# An antibody Fv against a nuclear transport factor 2 family protein

An arginine projected from a helix of the target, a nuclear transport factor 2 family protein from Actinomycetota, into a cluster of aromatic and acidic antibody side chains. Nearby lay an acidic loop and an exposed strand. All structures and binding effects here were predicted, not measured.

Target: MATVSQADEHAIRHVIDSAYRSLAFDPGDEPDWQAFSSPFDDRAVLALRVFPQDAQVRVLDLAEYAQAQMGNGLKEQGYSEEPGQGTIEVFGDIALVRQFFTMVFVDRRVSAIDVFSLARIDGAWRIVAVVSDLA

Starting design: VH: QVQLQESGPGLVAPSQSLSITCTVSGFKSANRYFNWVRQPPGKGLEWLGMIWVLGSTDYNSALKSRLSISKDNSKSQVFLKMNSLHTDDTARYYCAREKGDTLKYWGQGTTLTVSS VL: DIVLTQSPASLSASVGETVTITCRASGNVLNFLAWYQQKQGKSPQLLVYSTSNLVDGVPSRFSGSGSGTQYSLKINSLQPEDFGSYYCQHDASYPLTFGGGTKLEIK

Structure prediction before any mutation:
Amino acid sequence: MATVSQADEHAIRHVIDSAYRSLAFDPGDEPDWQAFSSPFDDRAVLALRVFPQDAQVRVLDLAEYAQAQMGNGLKEQGYSEEPGQGTIEVFGDIALVRQFFTMVFVDRRVSAIDVFSLARIDGAWRIVAVVSDLA
Amino acid sequence: QVQLQESGPGLVAPSQSLSITCTVSGFKSANRYFNWVRQPPGKGLEWLGMIWVLGSTDYNSALKSRLSISKDNSKSQVFLKMNSLHTDDTARYYCAREKGDTLKYWGQGTTLTVSS
Amino acid sequence: DIVLTQSPASLSASVGETVTITCRASGNVLNFLAWYQQKQGKSPQLLVYSTSNLVDGVPSRFSGSGSGTQYSLKINSLQPEDFGSYYCQHDASYPLTFGGGTKLEIK
């Protein structure tokens, strides 16, 4: 049974939103990778397609994700994301978020879903895993 | 250089509505997040809300029933509308643009006085 | 809402002194803590983000530190241009909130 708290849901929503906002950057720039990493546990795992057209899901840590994300011309284009509909389930000190979002590229927009696993660590919600695919 | 410039009515009577425009230059404004912050005279800063790149919004819950933030990406403009003004809505209103999780770029602000 | 309490509310110091301004949060802000400087009649200027990262162009005499609910801004060897108001701000939950400010004046 999920135990839901208004304060926990608000905190988790904001942690997720911070990660999405931190990925945005102008052409010729890059994300603030320290800001992006802050809501994550240092050992967090990301299993995702780095770009929508990639044939395979890759399993990455935060540093590998940051390096891969800067490939394929993205730095020259700029990038942003916007969360859409999602659900949050809280179970004591752990949580699951299913979050639809839109990747915004210079020439197209791509819908996807992130599934976040979170834990309360030292009194704060942190992302411990993200798995994603196209929607 | 990124520049943000607010423009608004200056003086408004209580119970009326406010509309402030933030005009953005120096970057493509369509693909960024914008925030509104206000500062009453001699007091601190209060976050009002933000708008995401595709138009979704998040508002300060204390003010949510009276606020509307929107944008026109083709004009590089972000709009703040506030209804049912009170005299304690008197403040300098700023738009601000994020880098990472902070408000790096600020406009000069525009002063709103709510007075009968 | 997370309340940020800044101390002191005002501070007088001489050029060359070192000062520390503190910001205590009513809940964990996950190092999503920024510091702004505001000169009289001007908009706020970002100095420090994510607790300890200096914005490009900010002098190295500024440093931020902290974690959890306790954060600090330290200014070494104050210069004339450092006088003004300082605000902390968190981005750990909605609404974003600012501290009440610290006015730093020349002695």

H: and L: mark the binder's heavy and light chains, each numbered sequentially. Unprefixed residues belong to the target.

## Variant 1

H:L54K replaced a CDR-H2 leucine lying against Glu82, Thr102, Val104 and Arg109. L:D91S removed a CDR-L3 aspartate that hydrogen-bonded to His14 and formed a salt bridge with Arg21. I'd call the pair a heavy loser for predicted binding. No reliable complex emerged. Losing the charge beside Arg21 may have been responsible, but the two effects could not be separated.

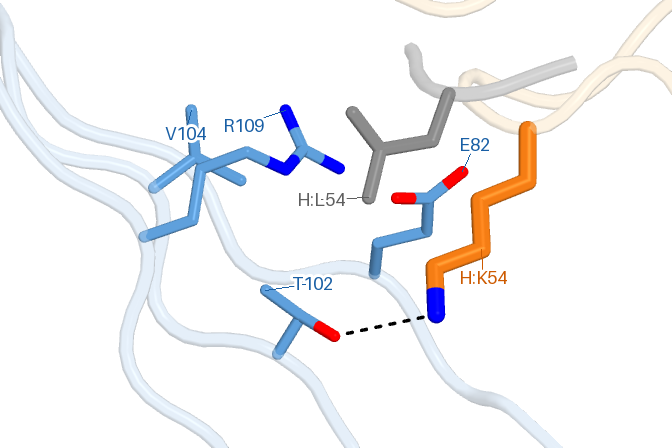
H:L54K beside Glu82, Thr102, Val104 and Arg109, with the old side chain gray, the new one orange and target residues blue. The close-ups each come from a single predicted structure, whose polar contacts are dashed; a bond that most other predictions lack is treated as absent in the text.

## Variant 2

H:R32V removed a salt bridge to Asp26, and L:N53H changed Gln34's hydrogen-bond partner. H:G100Q and L:S93L enlarged residues that grazed the Arg21 region and His14, respectively. Relative to the working design, still the starting sequence, this set was predicted to strongly disfavor complex formation. The binder could not be placed with confidence, leaving the cause open.

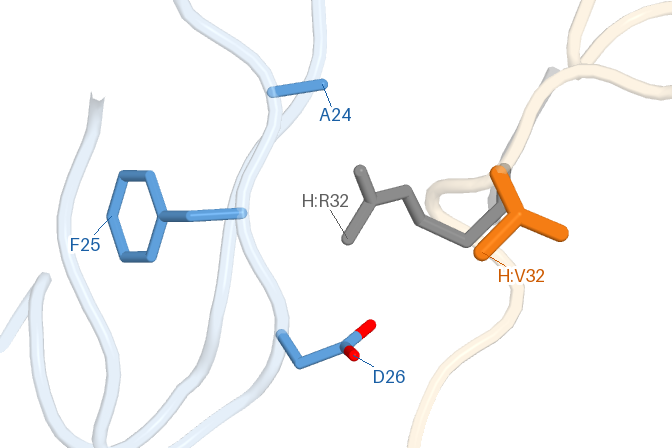
H:R32V beside Ala24, Phe25 and Asp26.

## Variant 3

H:Y33L changed a ring resting on Arg21 and Ala24, and H:W52F shrank one spanning Asp17, Tyr20, Arg21, Glu82 and Pro83. H:L54K and L:D91S again altered contacts with Glu82 and Arg21. Introducing all four brought a steep decline in predicted binding. The pose was uncertain, plausibly because three of Arg21's neighbors changed at once.

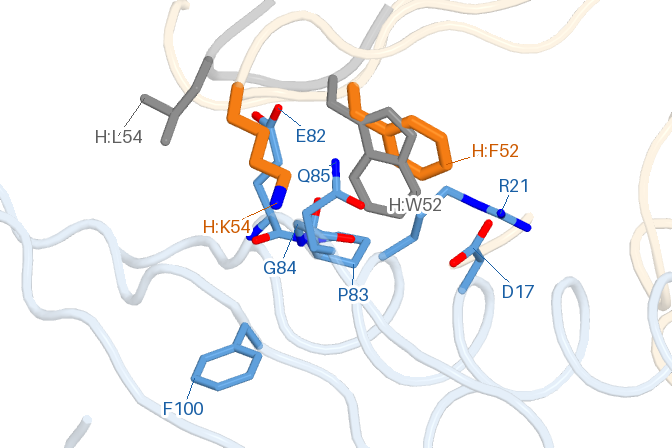
H:L54K and H:W52F laid onto the earlier design's pose, near Asp17, Arg21, Glu82 and Pro83.

## Variant 4

H:L54F enlarged the leucine against Glu82, Thr102, Val104 and Arg109, while H:D58T removed a negative charge close to Asp17. Carrying both, the binder was predicted to bind better, and this became the working design.

H:Phe54 kept the leucine's partners, and H:Thr58 made no lasting contact. H:Asn31 gained contacts with Val104 and Arg109, although hydrogen bonds from H:Ser56 to Glu82 and from L:Tyr94 to Arg21 disappeared. Relief of repulsion between the aspartates was a plausible reason, though the larger ring may also have contributed.

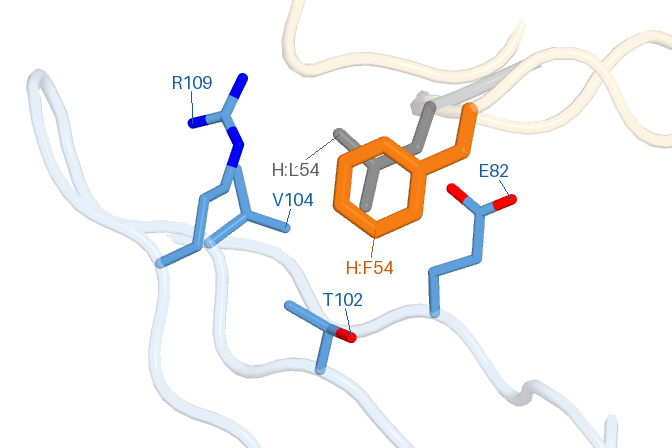
H:L54F beside Glu82, Thr102, Val104 and Arg109.

## Variant 5

H:W52F shrank the ring between Arg21 and Pro83, and H:V53P replaced a valine whose backbone bonded to Glu82. H:E98H and H:K99N removed salt bridges to Arg21 and Asp29. This variant was predicted to engage the target far less strongly than the working design did. It had no dependable pose. Proline lacks a backbone NH to offer Glu82, one of several possible liabilities.

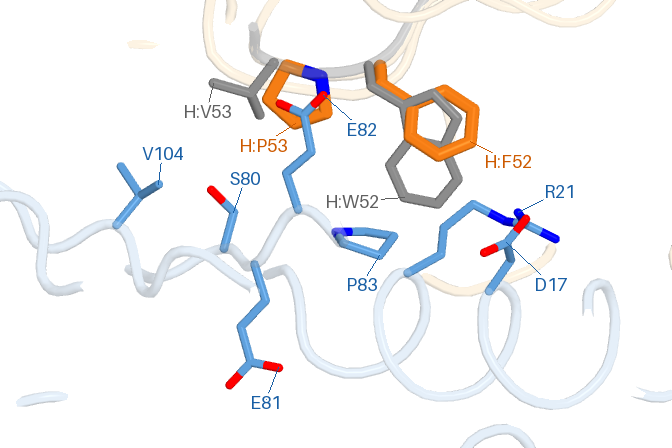
H:W52F and H:V53P near Arg21, Glu82, Pro83 and Val104.

## Variant 6

H:G100A added a methyl group to a CDR-H3 glycine skimming Arg21, Ser22, Asp32 and Ala35. L:L30D replaced a leucine resting on Ala124. In silico, affinity fell sharply relative to the working design.

H:Ala100 pressed against Asp32, and L:Asp30 formed a salt bridge with Arg126. Crowding at the former glycine or loss of the leucine's hydrophobic contact may have outweighed that new ion pair.

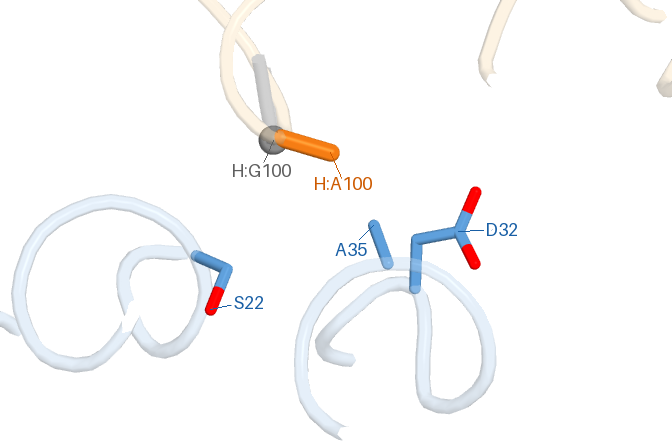
H:G100A beside Ser22, Asp32 and Ala35.

## Variant 7

H:R97H and H:E98D changed the salt-bridge partners of Asp26 and Arg21. H:G100A and L:S50G altered residues that brushed Asp32 and Ala35. I'd call this set a major loser for modelled binding.

H:Asp98 kept its bridge and H:Ala100 only grazed Asp32, while H:His97 and L:Gly50 had no persistent partners. H:Asn31 also lost Ser80 and Val104. The recurrence of H:G100A suggested, without proving, that the loop needed glycine's small size or flexibility.

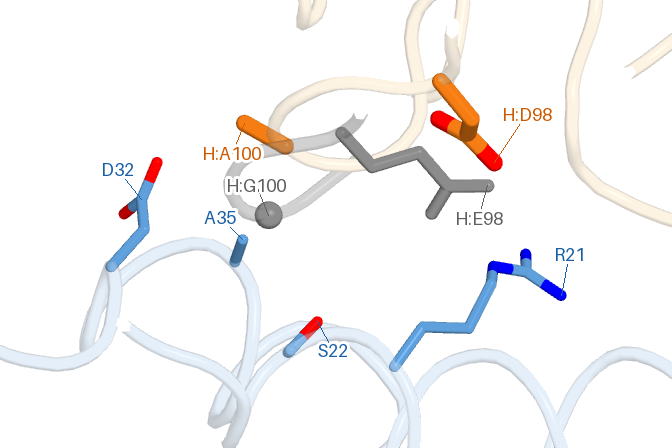
H:G100A and H:E98D near Arg21, Ser22, Asp32 and Ala35.

## Variant 8

H:K28P and H:D101T replaced residues in glancing contact with Val106 and Ala35, respectively. H:Y33F removed a hydroxyl bonded to Glu81's backbone, and H:F54K replaced the ring against Glu82, Thr102, Val104 and Arg109. Relative to the working design, these mutations seemed to favor complex formation in the prediction, and all four were carried forward.

H:Phe33 still covered Arg21 and Ala24, while H:Pro28 made no steady contact. H:Lys54 lay along Glu82 and hydrogen-bonded to Thr102, and H:Thr101 settled against Ser18 and Arg21. H:Ser56 regained a bond to Glu82, and H:Ala30's backbone bonded to Arg109. Closer helix packing and added hydrogen bonds may have helped together. Lysine's acceptability here also cast suspicion on L:D91S in variant 1.

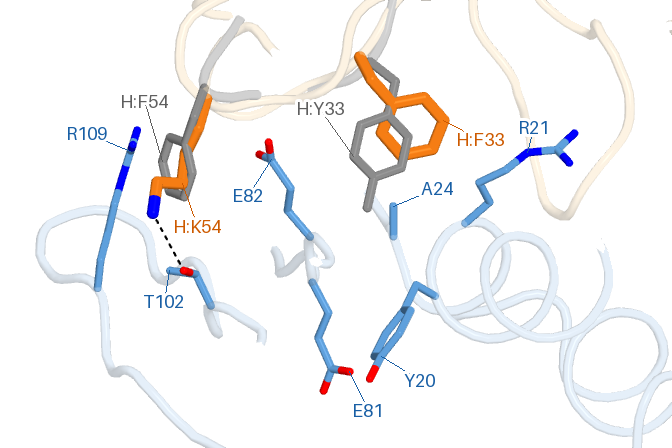
H:F54K and H:Y33F near Arg21, Ala24, Glu81, Glu82 and Thr102.

## Variant 9

H:W52F reduced the ring touching Asp17, Arg21, Glu82 and Pro83, while L:D91E lengthened the acid holding His14 and Arg21. Introducing them produced a large drop in predicted binding. No trustworthy pose remained. Both mutations preserved chemical class, suggesting that exact size mattered at one or both positions.

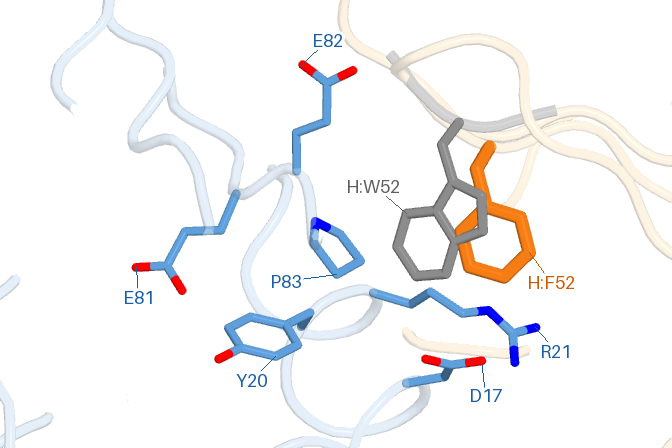
H:W52F among Asp17, Tyr20, Arg21, Glu82 and Pro83.

## Variant 10

In CDR-H1, H:F27W enlarged a ring that scarcely reached Asp26, and H:A30E replaced the alanine whose backbone bonded to Arg109. Carrying these, the binder was expected to bind much like the working design, which was retained. H:Trp27 leaned on Asp26 and Pro27, but H:Glu30 merely brushed Arg109. The gain and loss may have cancelled, or both were minor.

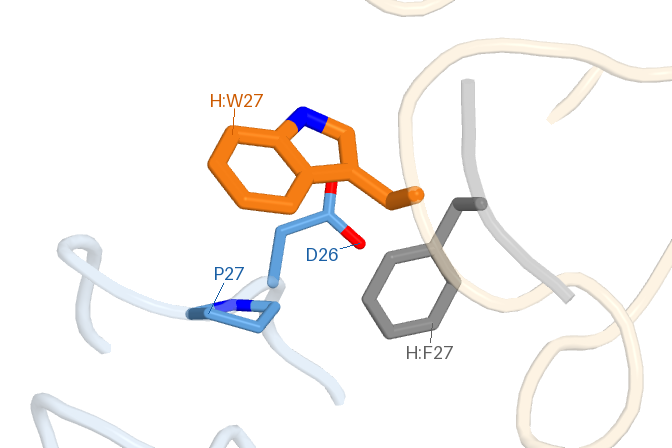
H:F27W beside Asp26 and Pro27.

## Variant 11

H:V53R and H:S56K replaced two hydrogen-bond partners of Glu82. H:K99Y removed the bridge to Asp29, and L:F32Q replaced a ring on Ser38. The modelled variant engaged the target much less strongly than the working design did.

H:Arg53 paired with Glu82 but approached Arg109, while H:Lys56 paired with Asp17 but approached Arg13. H:Tyr99 bonded to the acidic loop's backbone and L:Gln32 to Ser38, yet CDR-H1 lost its bonds to Arg109. Repulsion from the neighboring arginines may have undermined the new salt bridges.

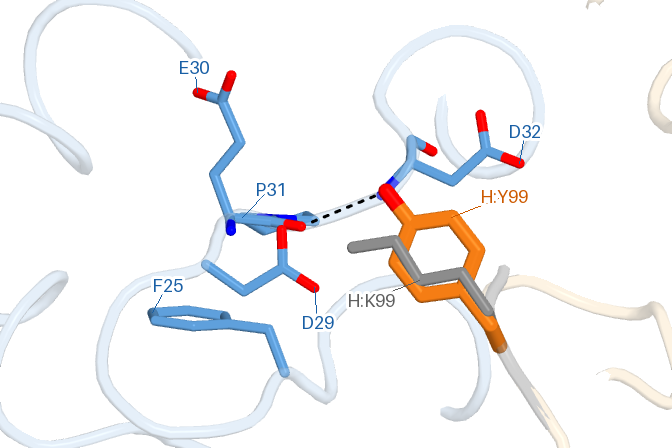
H:K99Y beside Asp29, Glu30, Pro31 and Asp32.

## Variant 12

H:R97Y and H:E98Y replaced the residues bridging to Asp26 and Arg21. L:L30I reshaped the leucine on Ala124, and L:A92Q enlarged an alanine grazing His14. In silico, affinity dropped far below that of the working design.

H:Tyr98 lay against Arg21 and L:Gln92's backbone bonded to His14, but H:Tyr97 and L:Ile30 made only faint contacts. CDR-H1 lost its hold on Val104 and Arg109, suggesting that the added bulk shifted the fit.

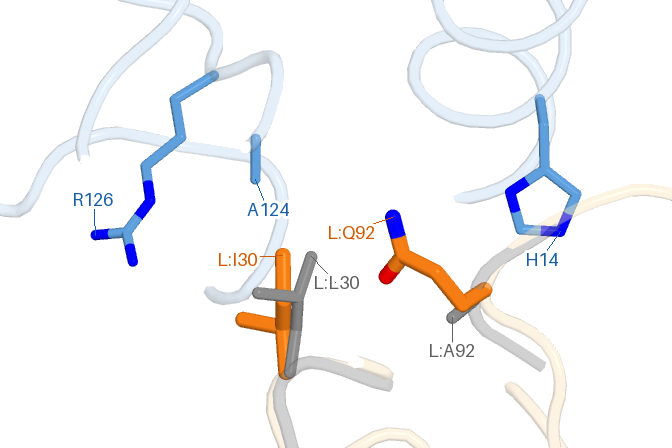
L:L30I and L:A92Q near His14, Ala124 and Arg126.

## Variant 13

L:D91W replaced the aspartate holding His14 and Arg21, while L:A92H enlarged its neighbor, which just reached His14. I'd call the pair a severe loser for predicted binding.

L:Trp91 met Arg21 through packing and a backbone hydrogen bond, and L:His92 added little. Arg21 also lost its contacts with H:Glu98 and H:Thr101, so the bulky indole probably disrupted the arginine's whole surroundings.

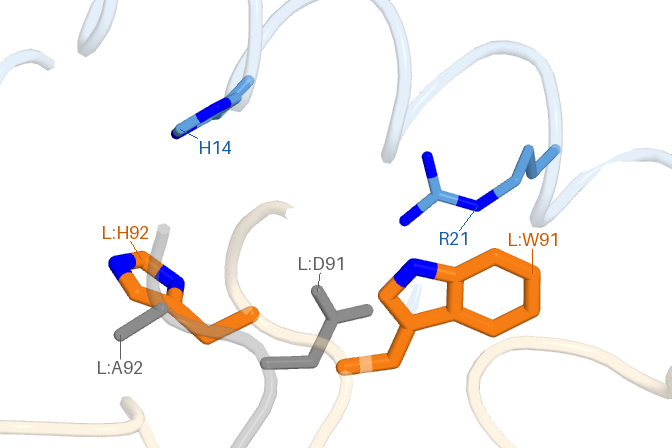
L:D91W and L:A92H beside His14 and Arg21.

## Variant 14

H:N31Y replaced an asparagine touching Ser80, Val104 and Arg109, and H:E98Q neutralized a partner of Arg21. L:S50L enlarged a serine near Gln34, while L:Y94Q removed a ring against His14 and Asp17. Relative to the working design, the set was computed to greatly disfavor complex formation. Without a credible pose, no single mutation could be blamed.

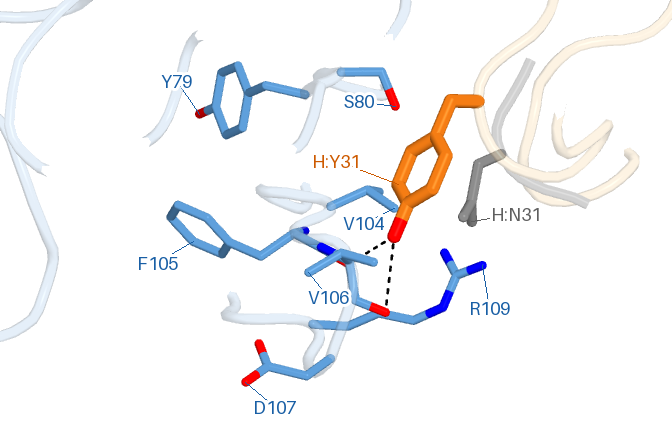
H:N31Y near Ser80, Val104 and Arg109.

## Variant 15

H:W52F shrank the ring spanning Arg21 and Pro83, and H:G100N enlarged the glycine near Ser22 and Asp32. H:T101G removed packing against Ser18 and Arg21, and L:Y94F deleted a hydroxyl bonded to Asp17. Introducing these gave a sharp decline in expected binding. The complex was unresolved, though lost packing around the helix offered a possible explanation.

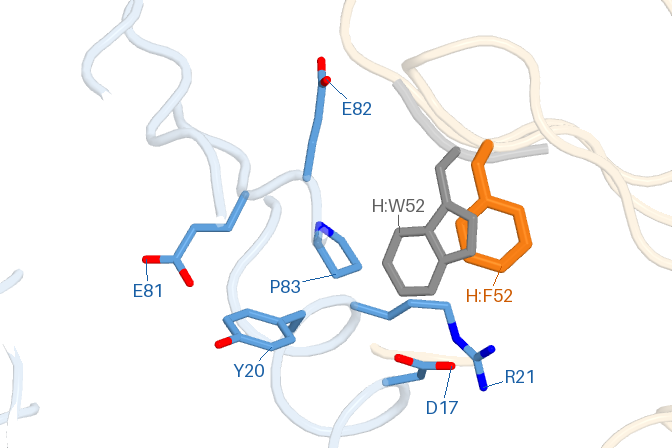
H:W52F near Asp17, Arg21, Glu82 and Pro83.

## Variant 16

H:F33Y restored the hydroxyl to the ring on Arg21 and Ala24, and H:G55I replaced a glycine skimming Glu82. H:R97L and H:E98R removed the bridges to Asp26 and Arg21. Carrying all four, the binder was predicted to bind about as well as the working design, which stayed unchanged.

H:Tyr33 bonded to Glu81's backbone, and the backbones of H:Ile55 and H:Ser56 bonded to Glu82. H:Leu97 lost contact, H:Lys54 lost its bond to Thr102, and H:Arg98 lay against Arg21 despite their like charges. The new hydrogen bonds may have compensated, but the contacts did not fully explain this tolerance.

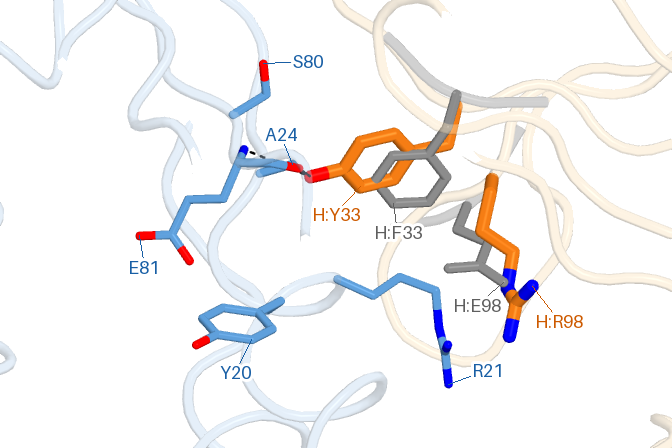
H:F33Y and H:E98R near Arg21, Ala24, Ser80 and Glu81.

## What this target wants from a binder

The best design was variant 8, which was predicted to bind better than the start and had a confidently modelled interface. It carried H:K28P, H:Y33F, H:L54K, H:D58T and H:D101T.

Final design: VH: QVQLQESGPGLVAPSQSLSITCTVSGFPSANRFFNWVRQPPGKGLEWLGMIWVKGSTTYNSALKSRLSISKDNSKSQVFLKMNSLHTDDTARYYCAREKGTTLKYWGQGTTLTVSS VL: DIVLTQSPASLSASVGETVTITCRASGNVLNFLAWYQQKQGKSPQLLVYSTSNLVDGVPSRFSGSGSGTQYSLKINSLQPEDFGSYYCQHDASYPLTFGGGTKLEIK

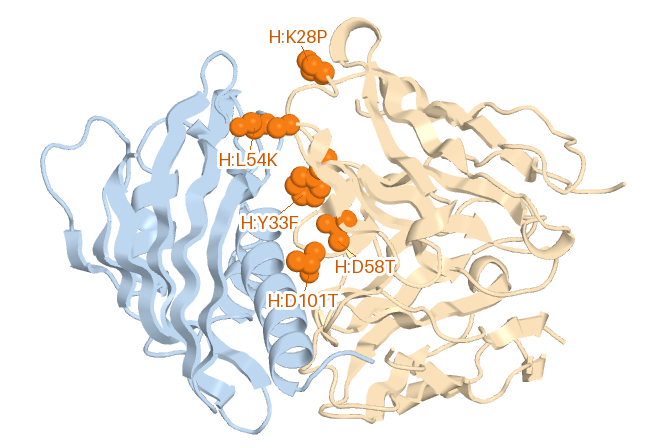
The final complex, with the target pale blue, the binder pale orange and side chains differing from the start as orange spheres.

The predictions favored a close fit around Arg21: tryptophan at H:52, aspartate at L:91, phenylalanine or tyrosine at H:33, and glycine at H:100. Every variant that altered H:Trp52, L:Asp91 or H:Gly100 fared far worse, although none was changed alone. Along the same helix, the favored design had L:Tyr94 against His14 and Asp17, and neutral threonines in place of acids at H:58 and H:101.

At Glu82, the predictions favored hydrogen bonds from CDR-H2, with lysine or phenylalanine acceptable at H:54 and H:Asn31 reaching nearby Val104 and Arg109. H:Arg32, H:Arg97 and H:Lys99 matched the acidic loop, although the salt bridges of H:Arg97 and of Arg21's partner H:Glu98 were dispensable in one combination.

The predictions disfavored combinations that resized L:Asp91, shrank H:Trp52, enlarged H:Gly100, or put positive charges at H:53 and H:56, where attraction to a target acid came with a target arginine close by.